Designing an antibody Fv against a DUF2795 domain-containing protein

How does a binder cover exposed aromatic and aliphatic side chains while also satisfying the carboxylates and hydroxyls beside them? Burying nonpolar surface is generally favorable, but polar groups stripped of water need new partners. This is the problem posed by a mostly helical, acidic site on a DUF2795 domain-containing protein from Actinomycetaceae.

The target sequence, possibly one domain of the protein, is: MREIYEQLAKGLFPIADQVRDDGESGLEELEYLYKYDPAAAISSASDTLINHDVKLPDHLYELFKQVGQPGDYLDEDFADLEEIYLRQ

The starting Fv is: VH: QVQLQQSGPRLVRPSQTLSLTCAISGDSVSSSLVIWSWIRQSPSRGLEWLGRTLYAERWLNEYAVSVKSRITVNPDTSRNQFTLQLNSVTPEDTALYYCARFNIQDDDDDREYWGQGTLVTVSS VL: QSALTQPASVSGSPGQSITISCTGTSSDVGEDYEVTWYQQHPDKAPKVLLYYNSRRASGVSSRFSGSKSGNTASLTISGLQAEDQADYHCSSWVNFGEWVFGGGTKLTVL

Predicted starting complex, target first:
Amino acid sequence: MREIYEQLAKGLFPIADQVRDDGESGLEELEYLYKYDPAAAISSASDTLINHDVKLPDHLYELFKQVGQPGDYLDEDFADLEEIYLRQ
Amino acid sequence: QVQLQQSGPRLVRPSQTLSLTCAISGDSVSSSLVIWSWIRQSPSRGLEWLGRTLYAERWLNEYAVSVKSRITVNPDTSRNQFTLQLNSVTPEDTALYYCARFNIQDDDDDREYWGQGTLVTVSS
Amino acid sequence: QSALTQPASVSGSPGQSITISCTGTSSDVGEDYEVTWYQQHPDKAPKVLLYYNSRRASGVSSRFSGSKSGNTASLTISGLQAEDQADYHCSSWVNFGEWVFGGGTKLTVL
């Protein structure tokens, strides 16, 4: 589980940093948060992608799917990201 | 510089809702990457984290499993404070309640501040 | 029932050194985690003593030192003084945003 979170963070945080507005968390801030609360850090980065309508790369989609199933901590985050991912 | 001032009732009846307020000076409750927590202390359980709110693009809340069904932590940006609500209290909720601030980005002793504590007794 | 295990009490005489342990697992005290130590006098909020396992807070005497080995963090107080009589707690932030505390240690200076 922690290894999947680490792989997600490695891929997701740079994308969030690239697409963010000035008011959204950058890479350094996300890495600080990850140290204390991995799930919150991934959720914060996910909200940035969602706010900017950014589609996950395929490999990050498959990783997030493993930790975003109904009842999982990140299930609502994944639902929003999946909606974007599956859009034509 | 940062100060946390607690307020709220000191006696609550069983089955009622315990409500406490933590007023903040020297910082904003909406500061990014600052964890605002409630902790309680009793002789039988020691220090016990109850939950927190955190602003990171949106408000993110986490609660201890032991109270998750009964607790809410709410930020209030207009009053620069955050609150604890604990529903359906029993005498086992009698404790000294603290609020605390933890700034994830600080690497010195300014990162953590505690309120003064509020002793809450739950009794008939 | 505390996530982190501390001895319930420790005693020492003025001038002696004492050590208080805080034992957990690789998921809370181990290599990737940081322990904070607190001093708490009666009727006061806990005060941060050490953070990042061993870094002293401003104004804290060099008589207080910290270390960590394996899954055990240790607080050492050298040159024990009457004013050191207090409760001592350890804490760590763990996975998924939880903040866990030790059961606390009452230090008596005799």
């Amino acid at each position: 589980m922690r290894e999947i979170y680490e792989q997600l963070a490695k891929g997701l945080f740079p994308i969030a940093d690239q697409v963010r507005d000035d008011g959204e968390s950058g890479l350094e801030e996300l890495e600080y948060l990850y140290k204390y609360d991995p799930a919150a850090a991934i959720s914060s980065a996910s909200d940035t992608l969602i706010n900017h309508d950014v589609k996950l790369p395929d490999h990050l989609y498959e990783l997030f799917k493993q930790v975003g199933q109904p009842g999982d901590y990140l299930d609502e985050d994944f639902a929003d990201l999946e909606e974007i991912y599956l859009r034509q | 510089q940062v100060q946390l001032q607690q307020s709220g009732p000191r006696l609550v009846r069983p089955s009622q809702t315990l409500s406490l307020t933590c007023a903040i000076s020297g910082d904003s409750v909406s500061s990014s990457l600052v964890i605002w927590s409630w902790i309680r202390q009793s002789p039988s359980r020691g220090l016990e984290w109850l939950g927190r709110t955190l602003y990171a693009e949106r408000w993110l809340n986490e609660y201890a499993v032991s109270v998750k069904s009964r607790i809410t932590v709410n930020p209030d940006t207009s009053r620069n404070q955050f609150t604890l609500q604990l529903n359906s209290v029993t005498p086992e909720d009698t404790a000294l309640y603290y609020c605390a601030r933890f700034n994830i980005q600080d690497d010195d002793d300014d990162r953590e501040y505690w309120g003064q504590g509020t002793l809450v007794t739950v009794s008939s | 029932q505390s996530a982190l295990t501390q001895p319930a009490s420790v005693s020492g005489s003025p001038g002696q050194s004492i050590t208080i342990s805080c034992t957990g697992t690789s998921s809370d005290v181990g290599e990737d985690y940081e322990v904070t130590w607190y001093q708490q006098h009666p009727d006061k909020a806990p005060k941060v003593l050490l953070y990042y396992n061993s870094r002293r807070a401003s104004g804290v005497s060099s008589r207080f030192s910290g270390s960590k080995s394996g899954n055990t963090a240790s607080l050492t107080i050298s040159g024990l003084q009457a004013e050191d009589q207090a409760d001592y707690h350890c804490s760590s932030w763990v996975n998924f945003g939880e903040w866990v505390f030790g059961g606390g240690t009452k230090l008596t200076v005799l």

Binder residues carry the prefix H: or L: for the heavy or light chain, and target residues carry none. Numbering is sequential along each chain and follows no antibody scheme. All structures and binding effects here are inferred by computation, not observed. Each mutant is made from the running best and compared with it.

In the starting binder, H:Q105R together with L:Y33D is predicted to boost binding. The glutamine in CDR-H3 lies against Y32, whereas the arginine only grazes it, and in CDR-L1 the tyrosine's hydrogen bond to R2 gives way to a marginal contact. These thinner contacts do not explain the gain, and neither mutation can be credited alone. The double mutant becomes the running best.

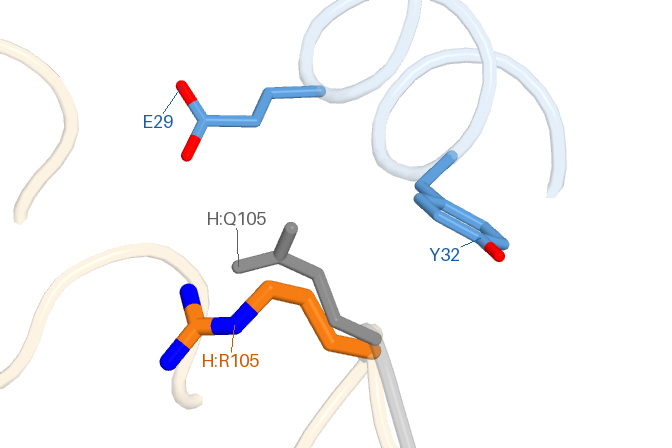
H:Q105R is shown near E29 and Y32, with the old side chain gray, the new one orange and target residues blue. The close-ups each come from a single predicted structure, whose polar contacts are dashed; some don't hold up in repeat predictions, and the text doesn't count them.

H:R105K renders the binder neither more nor less potent in its predicted binding. Lysine settles against Y32, which arginine only brushes, and L:E34 regains a hydrogen bond to Y36. The added contacts bring no clear benefit, so arginine stays.

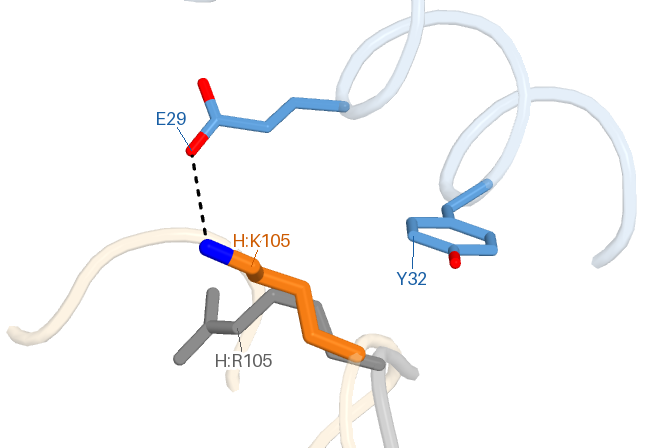
H:R105K is shown with target residues E29 and Y32.

With L:G97V, the modelled complex seems more loosely bound. This CDR-L3 glycine sits lightly against Y36, D37 and P38. The valine mutant cannot be placed reliably on the target, so crowding is only a possible explanation. Glycine is kept.

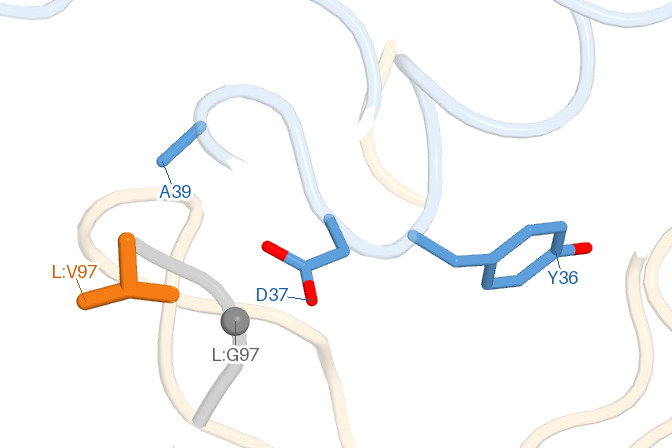
L:G97V is shown with target residues Y36, D37 and A39.

In this binder, H:N61S is not expected to alter binding appreciably. Asparagine and serine both just skim Y73 from CDR-H2, which suggests a peripheral position. The running best is unchanged.

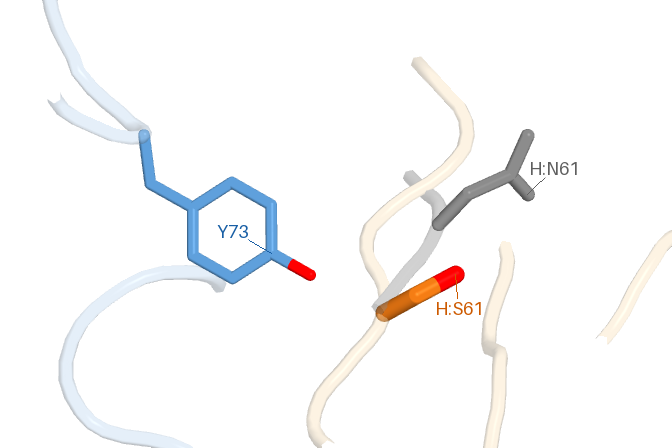
H:N61S is shown with target residue Y73.

L:G97D is predicted to render the binder less potent at binding the target. Glycine's light contact with Y36, D37 and P38 again gives way to an uncertain binding arrangement. Aspartate might be repelled by D37, but uncharged valine also does worse, so limited room or a need for glycine's backbone flexibility is the broader inference. Glycine remains.

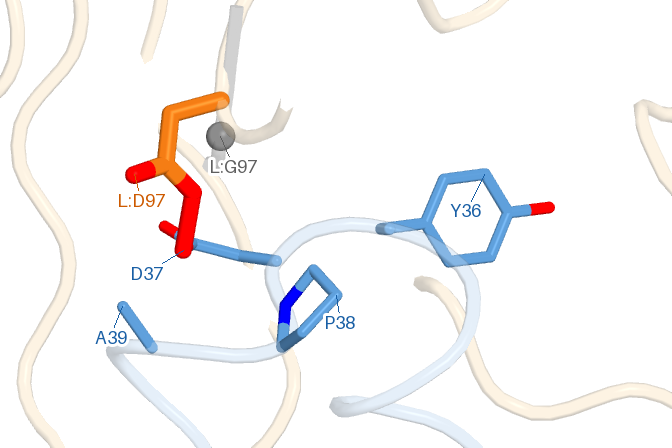
L:G97D is shown with target residues Y36, D37, P38 and A39.

With H:I104V, the computed complex seems more tightly bound. Both side chains reach from CDR-H3 onto the hydrophobic patch of Y32, L33 and Y36, so the local contacts do not explain the difference. Elsewhere, H:L60 gains contact with S43 and H:R105 with Y32, while H:L54 leaves the target's L33 and H:E57 is no longer close to the like charge of E24. A small resettling of the interface may be responsible. Valine is carried forward.

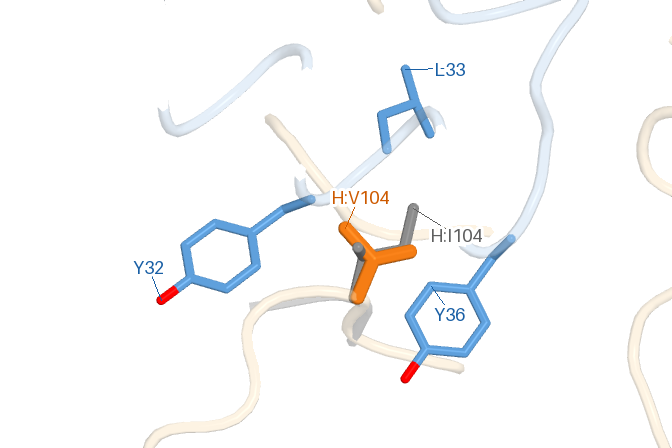
H:I104V is shown with target residues Y32, L33 and Y36.

In this binder, H:L60R boosts predicted binding. Leucine at this CDR-H2 position rests on A40 and S43. Arginine lies along S43 and S44, donates a hydrogen bond to S43 and forms a salt bridge with D47. It probably suits this polar helix face because its long stem preserves packing while its charged tip supplies partners that leucine cannot. This mutant becomes the running best.

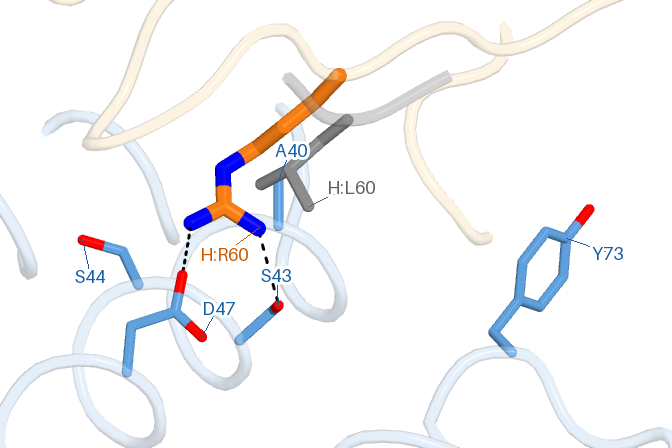
H:L60R is shown with target residues A40, S43, S44, D47 and Y73.

H:E57N renders the binder more potent at binding the target, as modelled. Glutamate in CDR-H2 hydrogen bonds to S44 and to the side chain and backbone of S25. Asparagine keeps the bonds to S44 and the S25 backbone, adds others to T48 and the S44 backbone, and lies against E24. A neutral amide can both donate and accept hydrogen bonds, and likely fits between E24 and D47 better than another negative charge. Asparagine is carried forward.

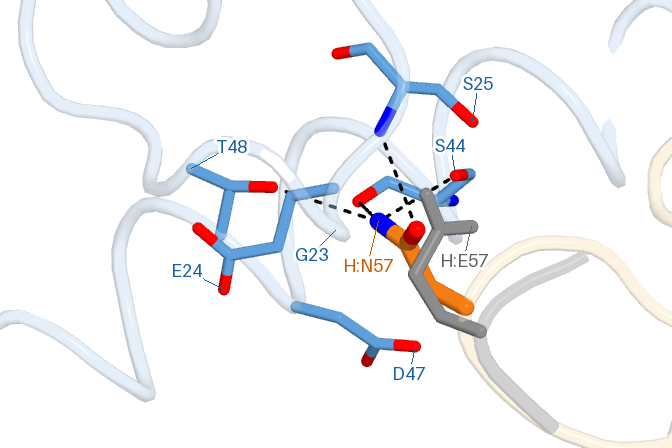
H:E57N is shown with target residues E24, S25, S44, D47 and T48.

With H:N57R, the predicted complex seems more loosely bound. Arginine forms salt bridges with D47 and D80 but gives up asparagine's hydrogen bonds to S25, S44 and T48. The binder shifts on the target, and H:R58 loses its bond to S43. Even on an acidic surface, new salt bridges apparently need not repay the loss of a well-fitted polar network. Asparagine stays.

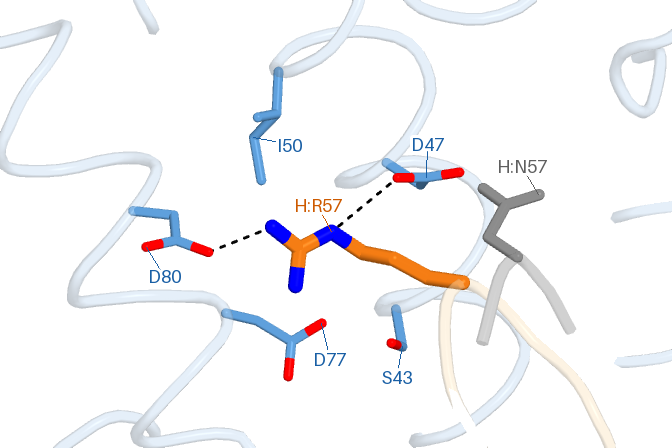
H:N57R is shown with S43, D47, D77 and D80, the old binder overlaid on the new pose.

In this binder, L:G97I is predicted to reduce binding sharply. Glycine lies beside Y36, D37 and P38, whereas isoleucine makes only a glancing contact with Y73. Taken with valine and aspartate, this suggests that the loop cannot keep its close approach when it carries such side chains. The running best keeps glycine.

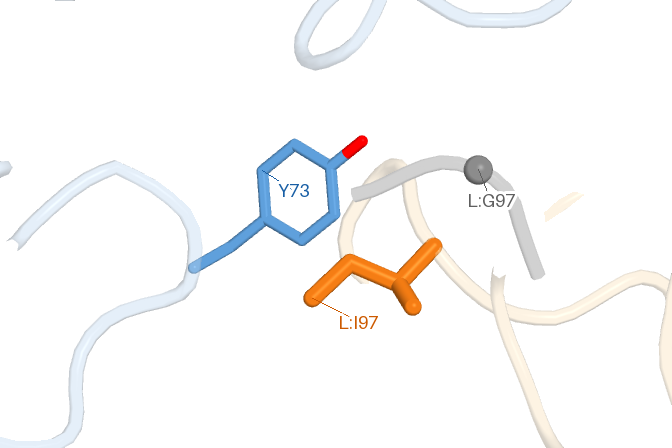
L:G97I is shown with Y73, the old binder overlaid on the new pose.

L:F96G renders the binder less potent in its computed binding. The CDR-L3 phenylalanine nestles against M1, Y5 and Y73, while glycine merely brushes D37. The likely cost is lost nonpolar burial, perhaps compounded by a floppier loop. Phenylalanine is retained.

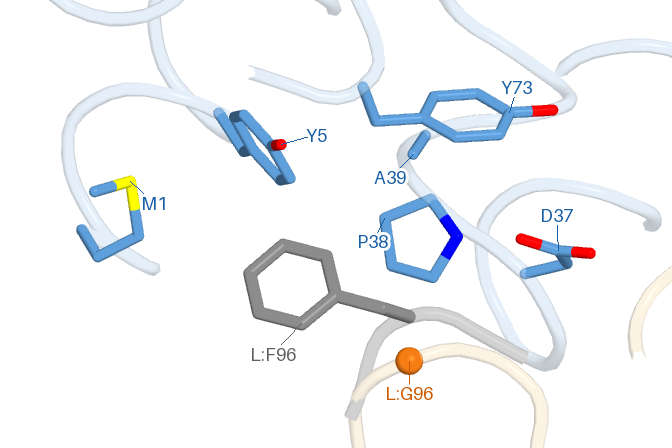
L:F96G is shown with target residues M1, Y5, D37 and Y73.

With H:R105E, the modelled complex seems about as tightly bound. In the running best, arginine now forms a salt bridge with E29, and glutamate trades this for packing against Y32. Since arginine, lysine and glutamate fare alike, the sign of the charge appears to matter little here. Arginine stays.

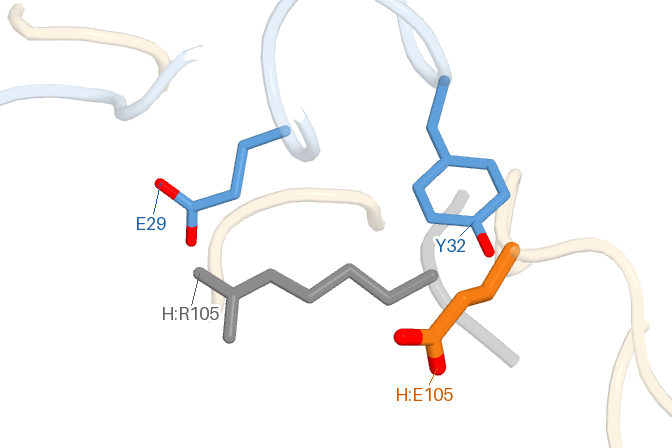
H:R105E is shown with target residues E29 and Y32.

In this binder, L:Y52T leaves predicted binding essentially unaltered. The CDR-L2 tyrosine only just reaches K35 and Y36, and threonine makes no consistent contact, so the ring probably contributes little. The mutation is not carried forward.

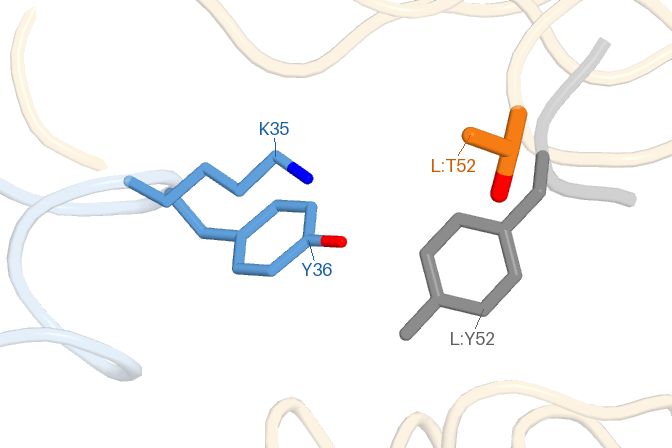
L:Y52T is shown with target residues K35 and Y36.

H:R60N together with L:Y52Q is expected to render the binder less potent at binding the target. Asparagine keeps contact with A40 and a hydrogen bond to S43 but lacks arginine's salt bridge to D47, and H:R58 loses its own bridge to D47 as well. The light-chain glutamine, like the tyrosine, scarcely meets Y36. The tolerance of L:Y52T makes the heavy-chain mutation the likelier cause, although the pair does not isolate it. Neither is kept.

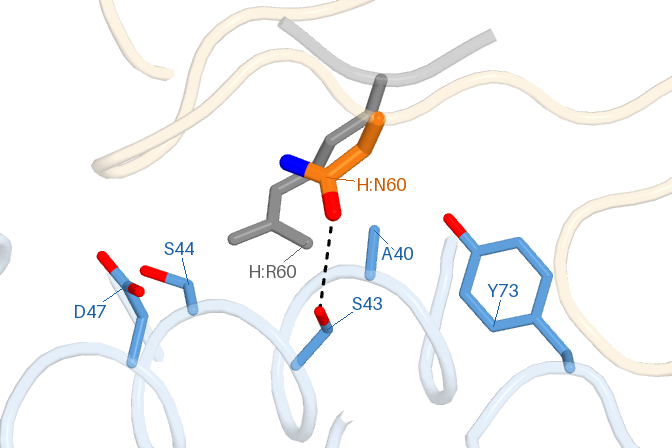
H:R60N is shown with target residues A40, S43, S44, D47 and Y73.

With H:F102L, the computed complex seems more loosely bound. Both residues press on Y36 from CDR-H3, but with leucine the hydrogen bond from L:E34 to Y36 disappears, as does contact between H:L54 and the target's L33. H:I35 gains contact with Y36, yet a flat aromatic ring may seat that tyrosine better than a branched chain does. Phenylalanine remains.

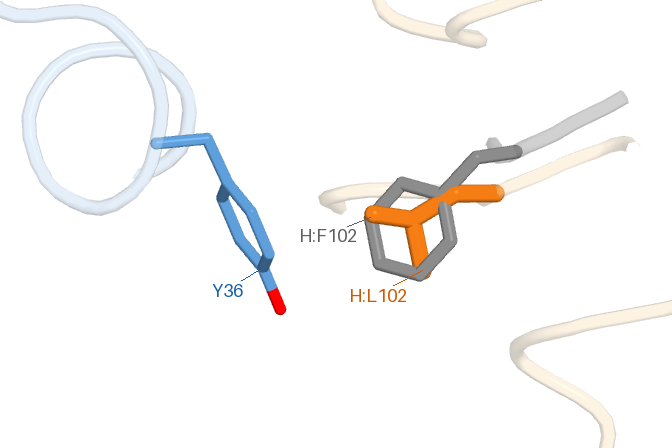
H:F102L is shown with target residue Y36.

In this binder, H:V104M is predicted to boost binding. Methionine keeps valine's contacts with the target's L33 and Y36 but leaves Y32, which gains packing from H:L33 and a hydrogen bond from H:D106. E29 exchanges its salt bridge with H:R105 for a hydrogen bond with H:S32. Size cannot explain why methionine outranks valine while valine outranks isoleucine, but a flexible, unbranched chain may let the neighbors settle more favorably. This mutant becomes the running best.

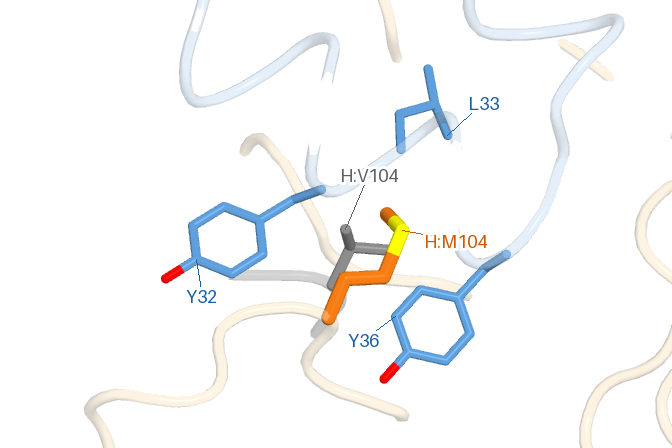
H:V104M is shown with target residues Y32, L33 and Y36.

L:N95F renders the binder neither more nor less potent in its modelled binding. The CDR-L3 asparagine hydrogen bonds to R2, whereas phenylalanine spreads over R2, Y5 and P38. Hydrogen bonds from L:E34 and L:G97 to Y36, and from H:S32 to E29, are lost, which may cancel the extra packing. Asparagine stays.

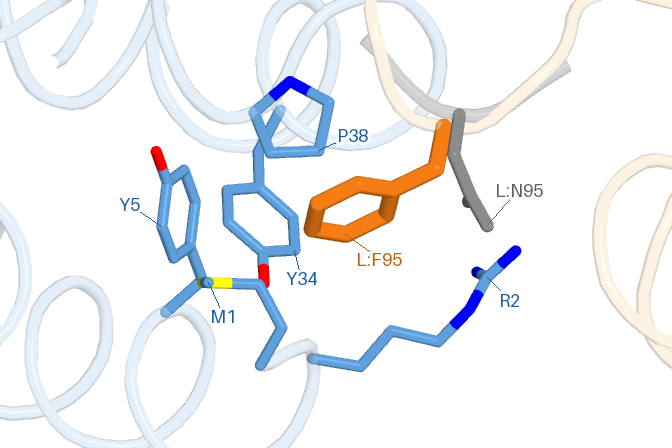
L:N95F is shown with target residues R2, Y5 and P38.

The best design overall differs from the start by H:E57N, H:L60R, H:I104M, H:Q105R and L:Y33D. It is predicted to bind far better than the starting Fv, and its interface is modelled with confidence.

Its sequence is: VH: QVQLQQSGPRLVRPSQTLSLTCAISGDSVSSSLVIWSWIRQSPSRGLEWLGRTLYANRWRNEYAVSVKSRITVNPDTSRNQFTLQLNSVTPEDTALYYCARFNMRDDDDDREYWGQGTLVTVSS VL: QSALTQPASVSGSPGQSITISCTGTSSDVGEDDEVTWYQQHPDKAPKVLLYYNSRRASGVSSRFSGSKSGNTASLTISGLQAEDQADYHCSSWVNFGEWVFGGGTKLTVL

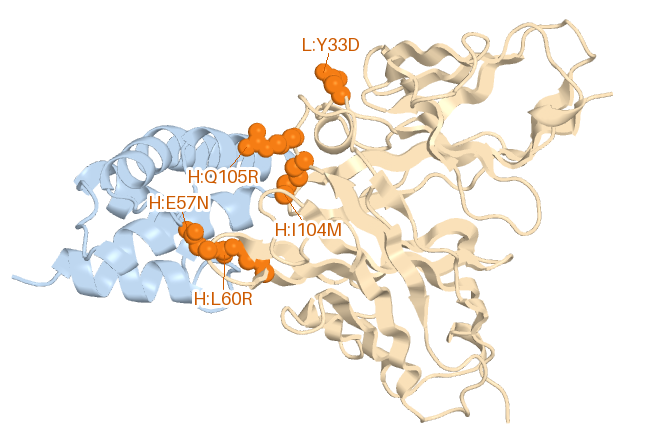
The final complex is shown with the target pale blue, the binder pale orange and the side chains that differ from the start as orange spheres.

Against this target, the predictions favor a binder that encloses Y36 and covers the nearby Y32 and L33. They prefer an aromatic ring at H:102 and methionine at H:104, with L:W93 also lying against Y36 and H:R111 and L:E34 hydrogen bonding to it. In CDR-L3, they favor phenylalanine at L:96 to cover Y5, and glycine at L:97, whose backbone bonds to that of Y36.

On the polar side, they favor a compact neutral amide at H:57 for S25, S44 and T48, and arginine at H:60 for S43 and D47, alongside the salt bridges from H:R52 to D37 and from H:R58 to D47 and D77. Positions H:61, H:105, L:52 and L:95 tolerate the single mutations tried. The predictions argue against adding bulk at L:97, removing the rings at L:96 or H:102, and placing a long charged side chain of either sign at H:57.